Target, the TnpV protein from Bacillota: MKIKYHKVGDYYYPNLEINKDKVHLSKYGRMKLIFMKEYQKGLYFKLLSTNELNNYLQTIDVEASELYDQLLVDFKKKRNITGNMKEKNQMLWIQEMNNVEICIDELIKNEVIYA

Starting binder, a 119-residue nanobody numbered sequentially along its chain: QVQLVESGGGLVQAGGSLRLSCAASGIIFRTYRMGWYRQAPGKERELVAGIGLLGAITYYADSVKGRFTISRDNAKNTVYLQMNSLKPEDTAVYYCAASRTLDFSNAYWGQGTQVTVSS

The site was largely helical. On the target, Glu63, Glu66 and Glu111 lay among hydrophobic side chains such as Ile60, Val62 and Leu67, with Tyr5, Tyr11, Tyr12 and Tyr56 adding aromatic surface. The nanobody met it with all three CDR loops and some framework. Every structure and outcome here was computed rather than measured, so the effects are plausible but untested.

The first round, Thr31His + Ile57Tyr + Thr58Phe, was predicted to impair binding. In the starting binder, Thr31 lay against target Glu111, Ile57 against target Ile3 and Val62, and Thr58 only grazed target Ile3 and Tyr5. The variant could not be placed reliably. The added rings may have crowded the interface, but none could be blamed individually.

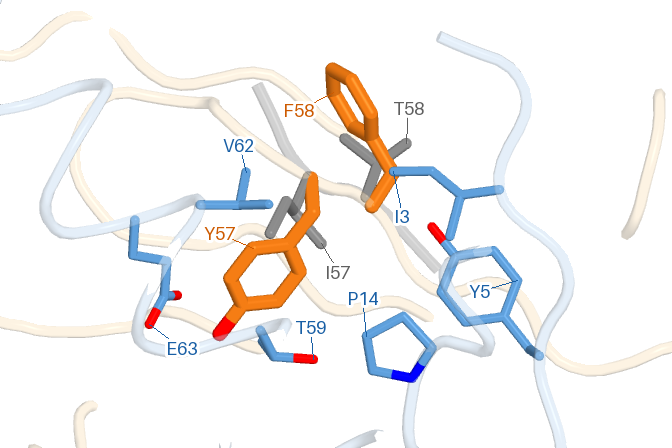
Ile57Tyr + Thr58Phe laid onto the earlier pose near target Ile3, Tyr5 and Val62, with old side chains gray, new ones orange and target residues blue. Each close-up shows one of several predicted models, with close polar atoms joined by dashes; a bond that most other predictions lack is treated as absent in the text.

Thr31Ser alone left predicted affinity about the same. The CDR1 serine kept the contact with target Glu111 and added a hydrogen bond to it. However, binder Lys65 came close to the like-charged target Lys4, and binder Arg33 lost its packing on target Glu63, perhaps cancelling the gain.

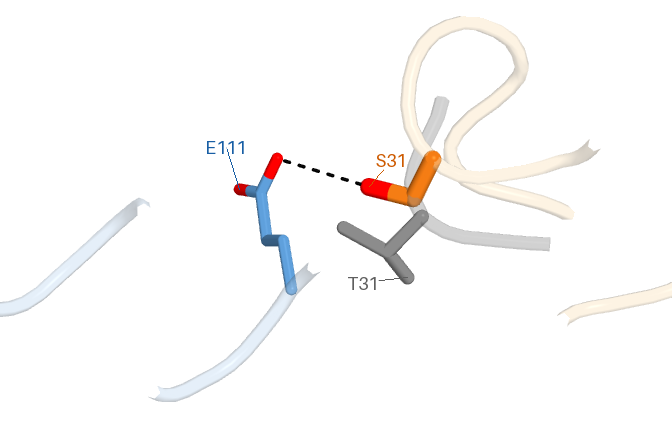
Thr31Ser beside target Glu111.

Ile57Leu, in CDR2, scored level with the start. Leucine still touched target Ile3 but exchanged Val62 for Tyr5 and Glu63. Binder Leu53 gained a backbone hydrogen bond to target Glu63, while binder Arg33 and Leu54 lost packing on target Glu63 and Gln70, respectively. Either aliphatic isomer seemed to suit this spot.

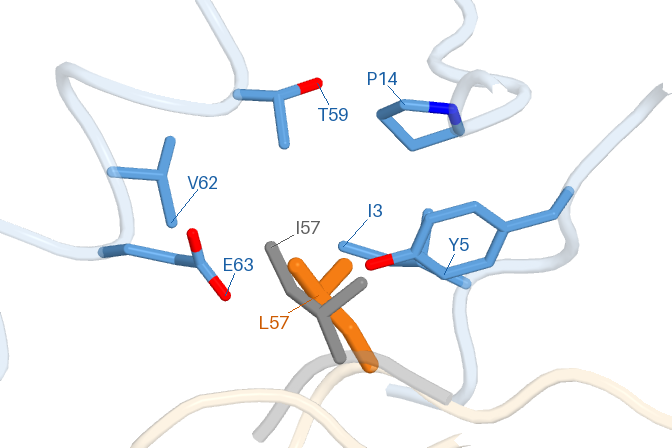
Ile57Leu among target Ile3, Tyr5, Val62 and Glu63.

With Arg30Asn, predicted affinity was lower. The CDR1 arginine had rested on target Leu67, and the variant had no dependable pose. Arginine's long aliphatic stem can cover a leucine, which a short, polar asparagine probably could not.

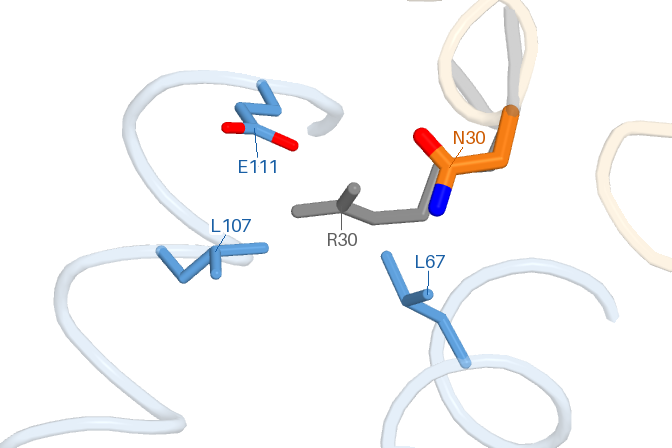
Arg30Asn laid onto the earlier pose near target Leu67, Leu107 and Glu111.

Gly55Leu scored below the start. This CDR2 glycine had no consistent contact with the target, and the variant's placement was uncertain, so contacts did not explain the result. The loop may need a backbone conformation that glycine adopts more easily.

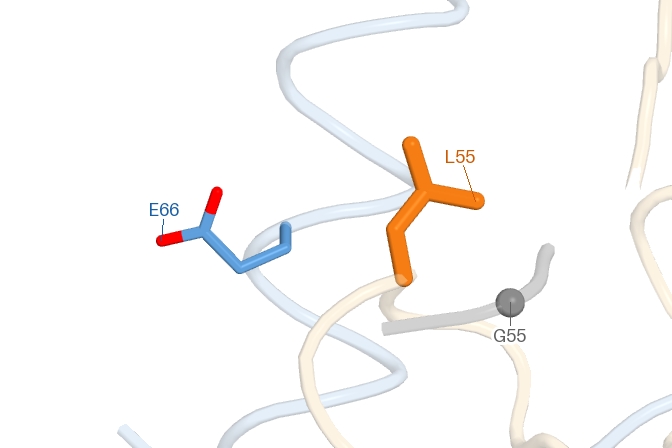
Gly55Leu near target Glu66.

Leu54Asn + Tyr59Phe + Leu102Glu was predicted to weaken binding. Binder Leu54 had covered target Glu66, Leu67 and Gln70, binder Tyr59 had met target Tyr5 and Tyr12, and Leu102 in CDR3 had sat against target Tyr56, Thr59 and Ile60. No convincing pose emerged. Making both leucines polar plausibly cost hydrophobic contact, though the replacements were not separated.

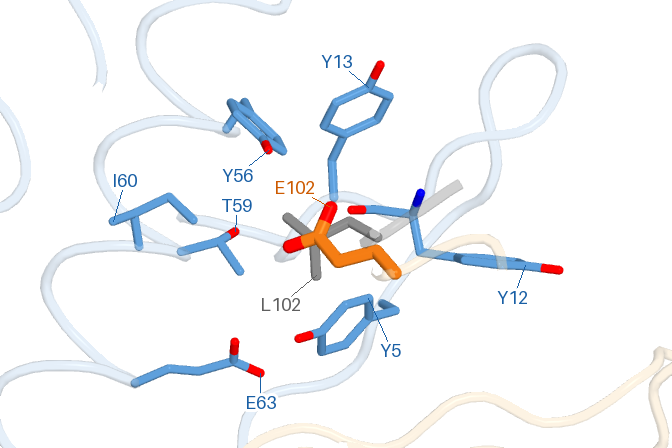
Leu102Glu near target Tyr56, Thr59, Ile60 and Glu63.

Arg30Thr + Leu53Lys + Leu54Tyr also scored below the start. The original side chains had together covered the target helix from Glu63 to Gln70, including Leu67, and the model could not settle on a pose without them. Any benefit of bringing lysine toward target Glu63 was apparently outweighed.

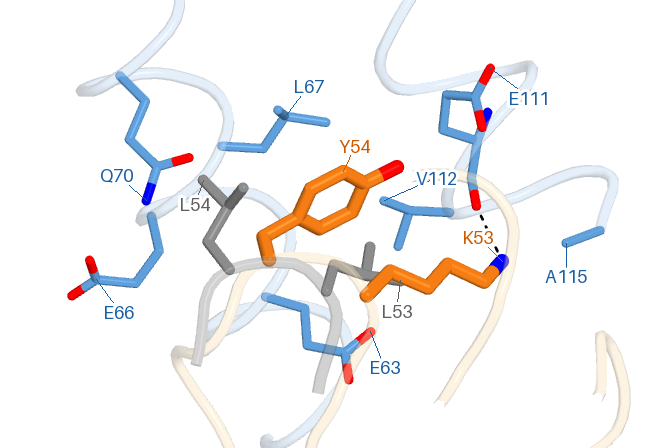
Leu53Lys + Leu54Tyr near target Glu63, Glu66, Leu67 and Gln70.

Arg33Lys lowered predicted affinity. Arg33, in CDR1, had packed against target Glu63 and formed a salt bridge with it, whereas the lysine variant had no reliable pose. Since the charge was preserved, the reach and forked hydrogen bonding of the guanidinium group probably mattered.

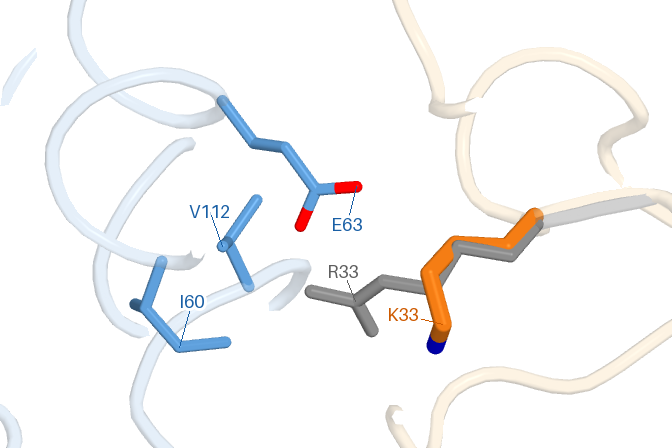
Arg33Lys laid onto the earlier pose near target Ile60, Glu63 and Val112.

Leu53Ile made no appreciable difference to predicted binding, and the start remained the best design so far. Isoleucine kept the contact with target Glu63, added a backbone hydrogen bond to it and reached target Leu67. The pose shifted, bringing binder Tyr59 onto target His6 but removing binder Arg33's packing on target Glu63, seemingly an even trade.

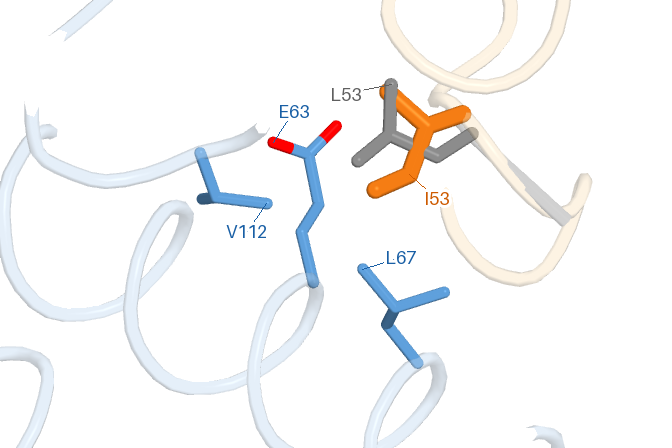
Leu53Ile beside target Glu63, Leu67 and Val112.

Asp103Glu was predicted to improve binding greatly and was carried forward. The CDR3 aspartate had touched only target Tyr11. Glutamate kept that contact and also packed against target Tyr56 and hydrogen-bonded to it, while binder Leu53 gained a backbone hydrogen bond to target Glu63. The extra methylene probably let the same charge reach a partner that aspartate could not.

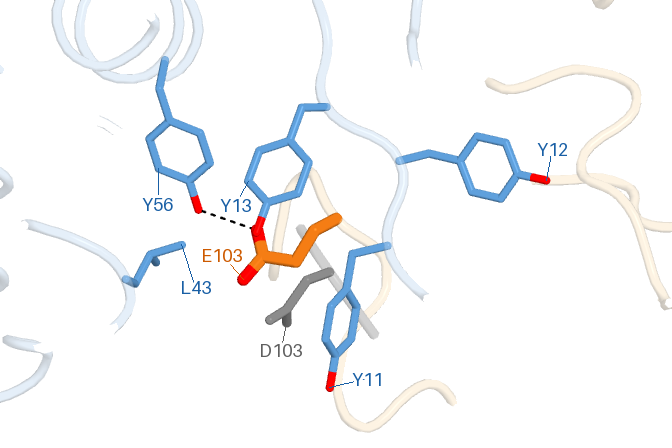
Asp103Glu among target Tyr11, Tyr12, Leu43 and Tyr56.

Arg33His scored far below the new best design so far. It removed the arginine that paired with target Glu63, and the variant could not be positioned with confidence. Histidine is short and mostly neutral, so, like lysine, it presumably could not reproduce arginine's hold on the carboxylate.

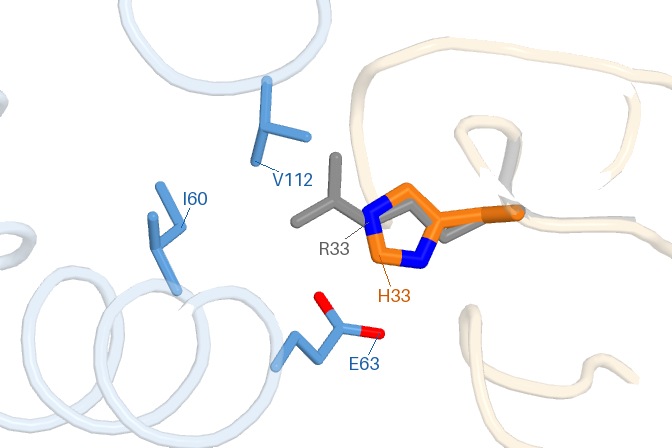
Arg33His laid onto the earlier pose near target Ile60, Glu63 and Val112.

With Thr31Tyr, predicted affinity was higher, and this replacement joined Glu103 in the best design so far. Threonine had touched only target Glu111, but the ring spanned target Leu67 as well. That hydrophobic cover, which serine had not offered, apparently outweighed the losses. Binder Arg30 left target Leu67, binder Leu53 left target Val112, and binder Arg100 lost a hydrogen bond to the backbone of target Asn110.

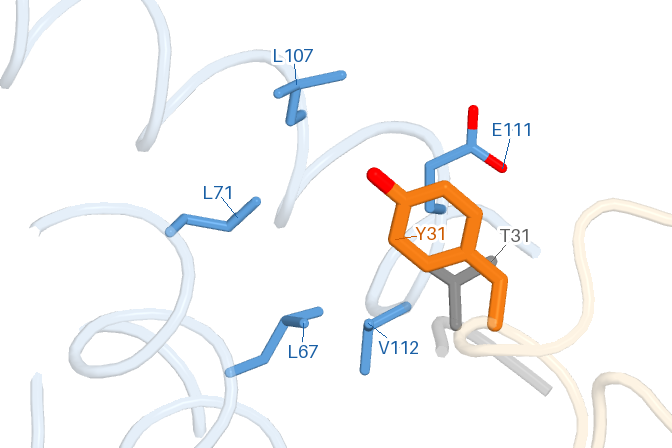
Thr31Tyr among target Leu67, Leu71, Leu107 and Glu111.

Arg100Val was predicted to impair binding severely. This CDR3 arginine had held target Glu111 through a salt bridge and a hydrogen bond to its backbone, and had packed against target Glu111 and Ala115. A small, nonpolar valine can make neither polar interaction, which likely explains why no credible pose was found.

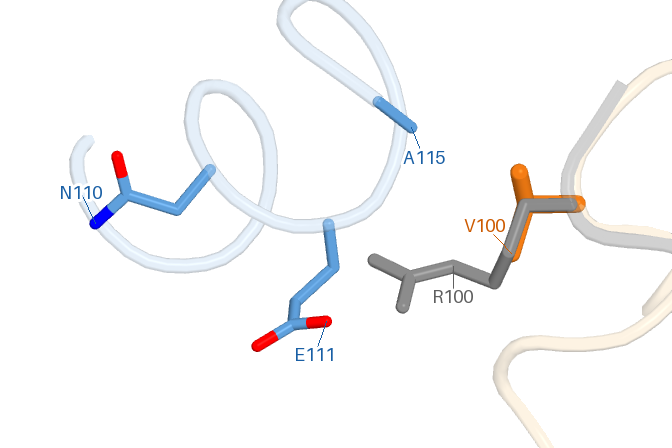
Arg100Val laid onto the earlier pose near target Asn110, Glu111 and Ala115.

Arg30Ile + Leu54Met + Tyr59Ala scored above the best design so far, and all three were kept. Binder position 30 gave up a salt bridge with target Asp74 to pack on Leu67. Met54 covered target Glu66, Leu67 and Gln70, where leucine had by then touched only Glu66. Position 59 moved from target Lys4 and Tyr5 to Tyr11 and Tyr12.

The pose shifted, and framework Glu44 formed a salt bridge with target Lys4. Binder Leu47 switched from target Tyr12 to Tyr11, while binder Glu103 lost its packing on target Tyr11 and Tyr13. Fuller cover of target Leu67 and the room freed by alanine could both have helped, but no replacement was tested alone.

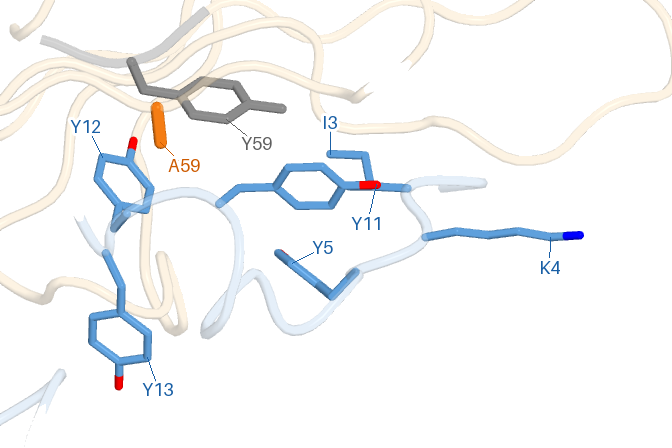
Tyr59Ala near target Lys4, Tyr5, Tyr11 and Tyr12.

Arg33Lys, tried again on this background, gave a much lower predicted affinity. The arginine had still been packed against target Glu63 and salt-bridged to it, and the lysine variant again lacked a trustworthy pose. The gains elsewhere had evidently not relaxed the need for arginine.

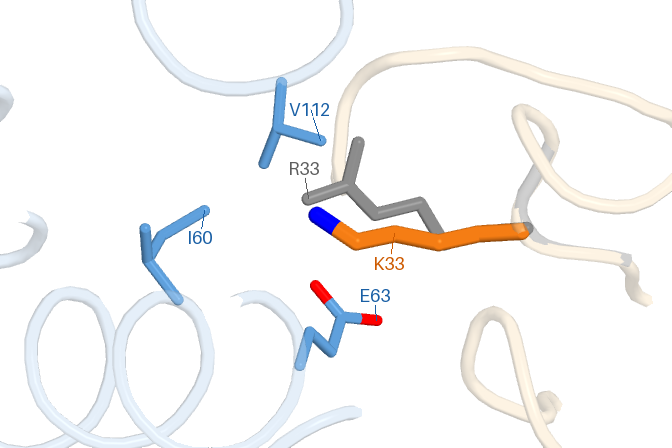
Arg33Lys laid onto the preceding best pose near target Ile60, Glu63 and Val112.

Gly52Leu was predicted to impair binding. The CDR2 glycine had only brushed target Glu63, while leucine packed against Glu63 and Pro14. The pose moved, adding binder contacts with target Tyr5, Tyr11 and Tyr12 but breaking the salt bridge from binder Glu44 to target Lys4 and parting binder Ile57 from target Thr59. The bulk probably forced a poorer fit.

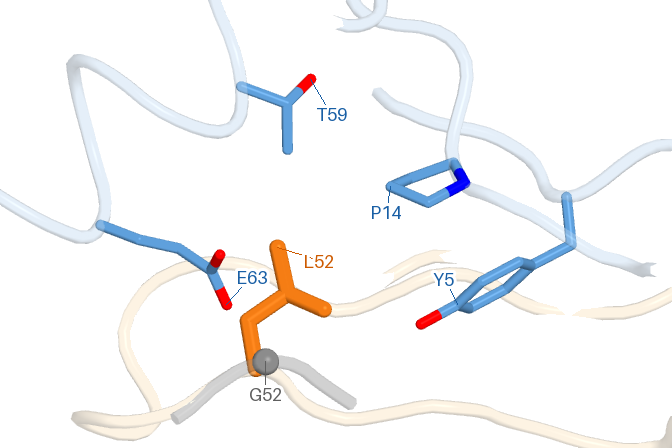
Gly52Leu near target Tyr5, Pro14, Thr59 and Glu63.

Leu53Tyr + Ile57Thr + Thr101Ser scored below the best design so far. Binder Tyr53 added target Leu67 to its contacts but lost the backbone hydrogen bond to Glu63. Binder Thr57 hydrogen-bonded to target Glu63 and gained Ile3 while leaving Thr59, and position 101 lost its slight contact with target Ala115. The pose shifted and binder Glu44 again left target Lys4, a possible cost that could not be assigned to one replacement.

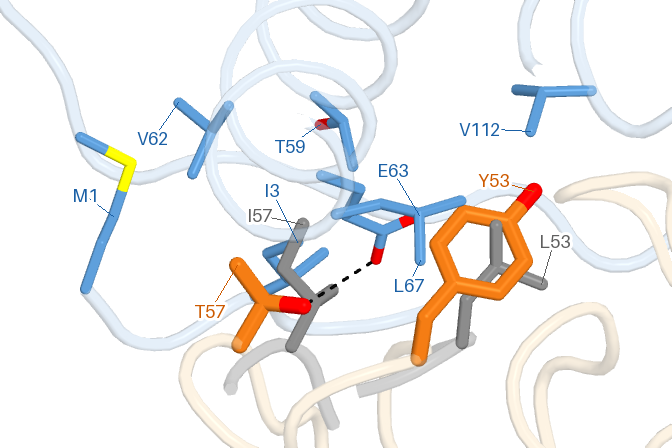
Leu53Tyr + Ile57Thr near target Ile3, Val62, Glu63 and Leu67.

For Gly50Leu + Ile57Leu + Leu102His, predicted affinity was far lower. Binder Leu50 met target Tyr5, where glycine had grazed Tyr12, and binder Leu57 added target Glu63. Binder His102 hydrogen-bonded to target Glu63 and reached Tyr13 and Pro14, but gave up Tyr12 and Ile60. In the shifted pose, binder Glu103 lost its hydrogen bond to target Tyr56, and binder Glu44 its salt bridge with target Lys4. Since Ile57Leu had been neutral on the starting design, the other two replacements were the likelier causes.

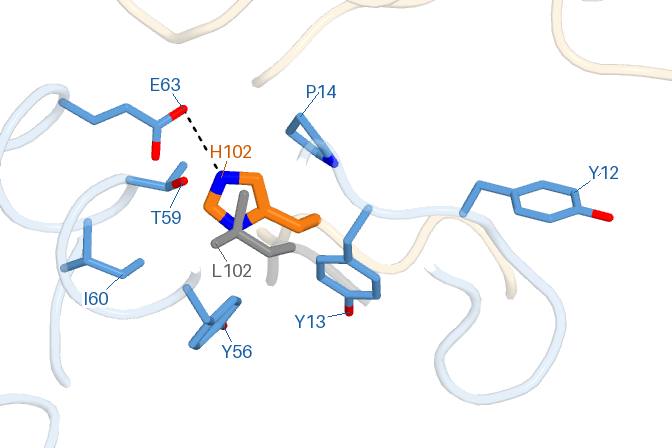
Leu102His among target Tyr12, Tyr56, Thr59, Ile60 and Glu63.

The best design overall carried Arg30Ile + Thr31Tyr + Leu54Met + Tyr59Ala + Asp103Glu. It scored far above the start, with a confidently modelled interface.

Its sequence was: QVQLVESGGGLVQAGGSLRLSCAASGIIFIYYRMGWYRQAPGKERELVAGIGLMGAITAYADSVKGRFTISRDNAKNTVYLQMNSLKPEDTAVYYCAASRTLEFSNAYWGQGTQVTVSS

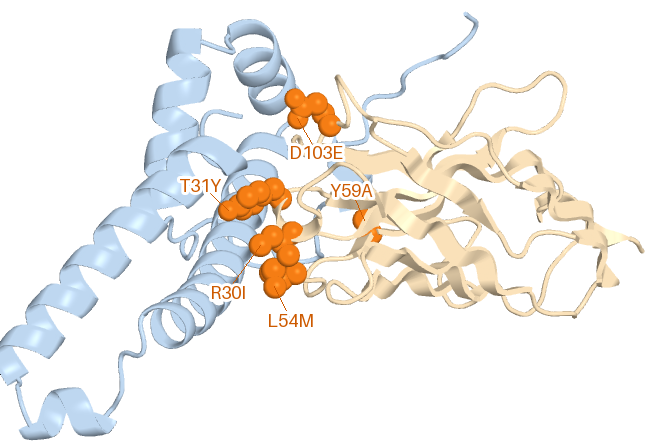
The final complex, with the target pale blue, the binder pale orange and side chains that differ from the start shown as orange spheres.

For this target, the predictions favored a few precisely placed polar groups surrounded by hydrophobic packing. The clearest preferences on the binder were arginine at 33 for target Glu63, arginine at 100 for target Glu111, and glutamate at 103, long enough to hydrogen-bond to target Tyr56. Tyrosine at binder position 31 was favored for covering target Leu67. Ile30 and Met54 joined it there, and Ala59 lay against target Tyr11 and Tyr12 in a pose that paired binder Glu44 with target Lys4, though those three replacements were supported only as a set.

Aliphatic side chains appeared to suit binder positions 53 and 57, where leucine and isoleucine scored alike, and position 102, where leucine met target Tyr12, Tyr56, Thr59 and Ile60. The predictions argued against substituting either key arginine, even with lysine at 33, against asparagine at 30, and against filling the glycine positions 52 and 55 with leucine. Combinations that made Leu102 polar also fared poorly, and added contacts did not pay when the pose shifted away from established salt bridges and hydrogen bonds.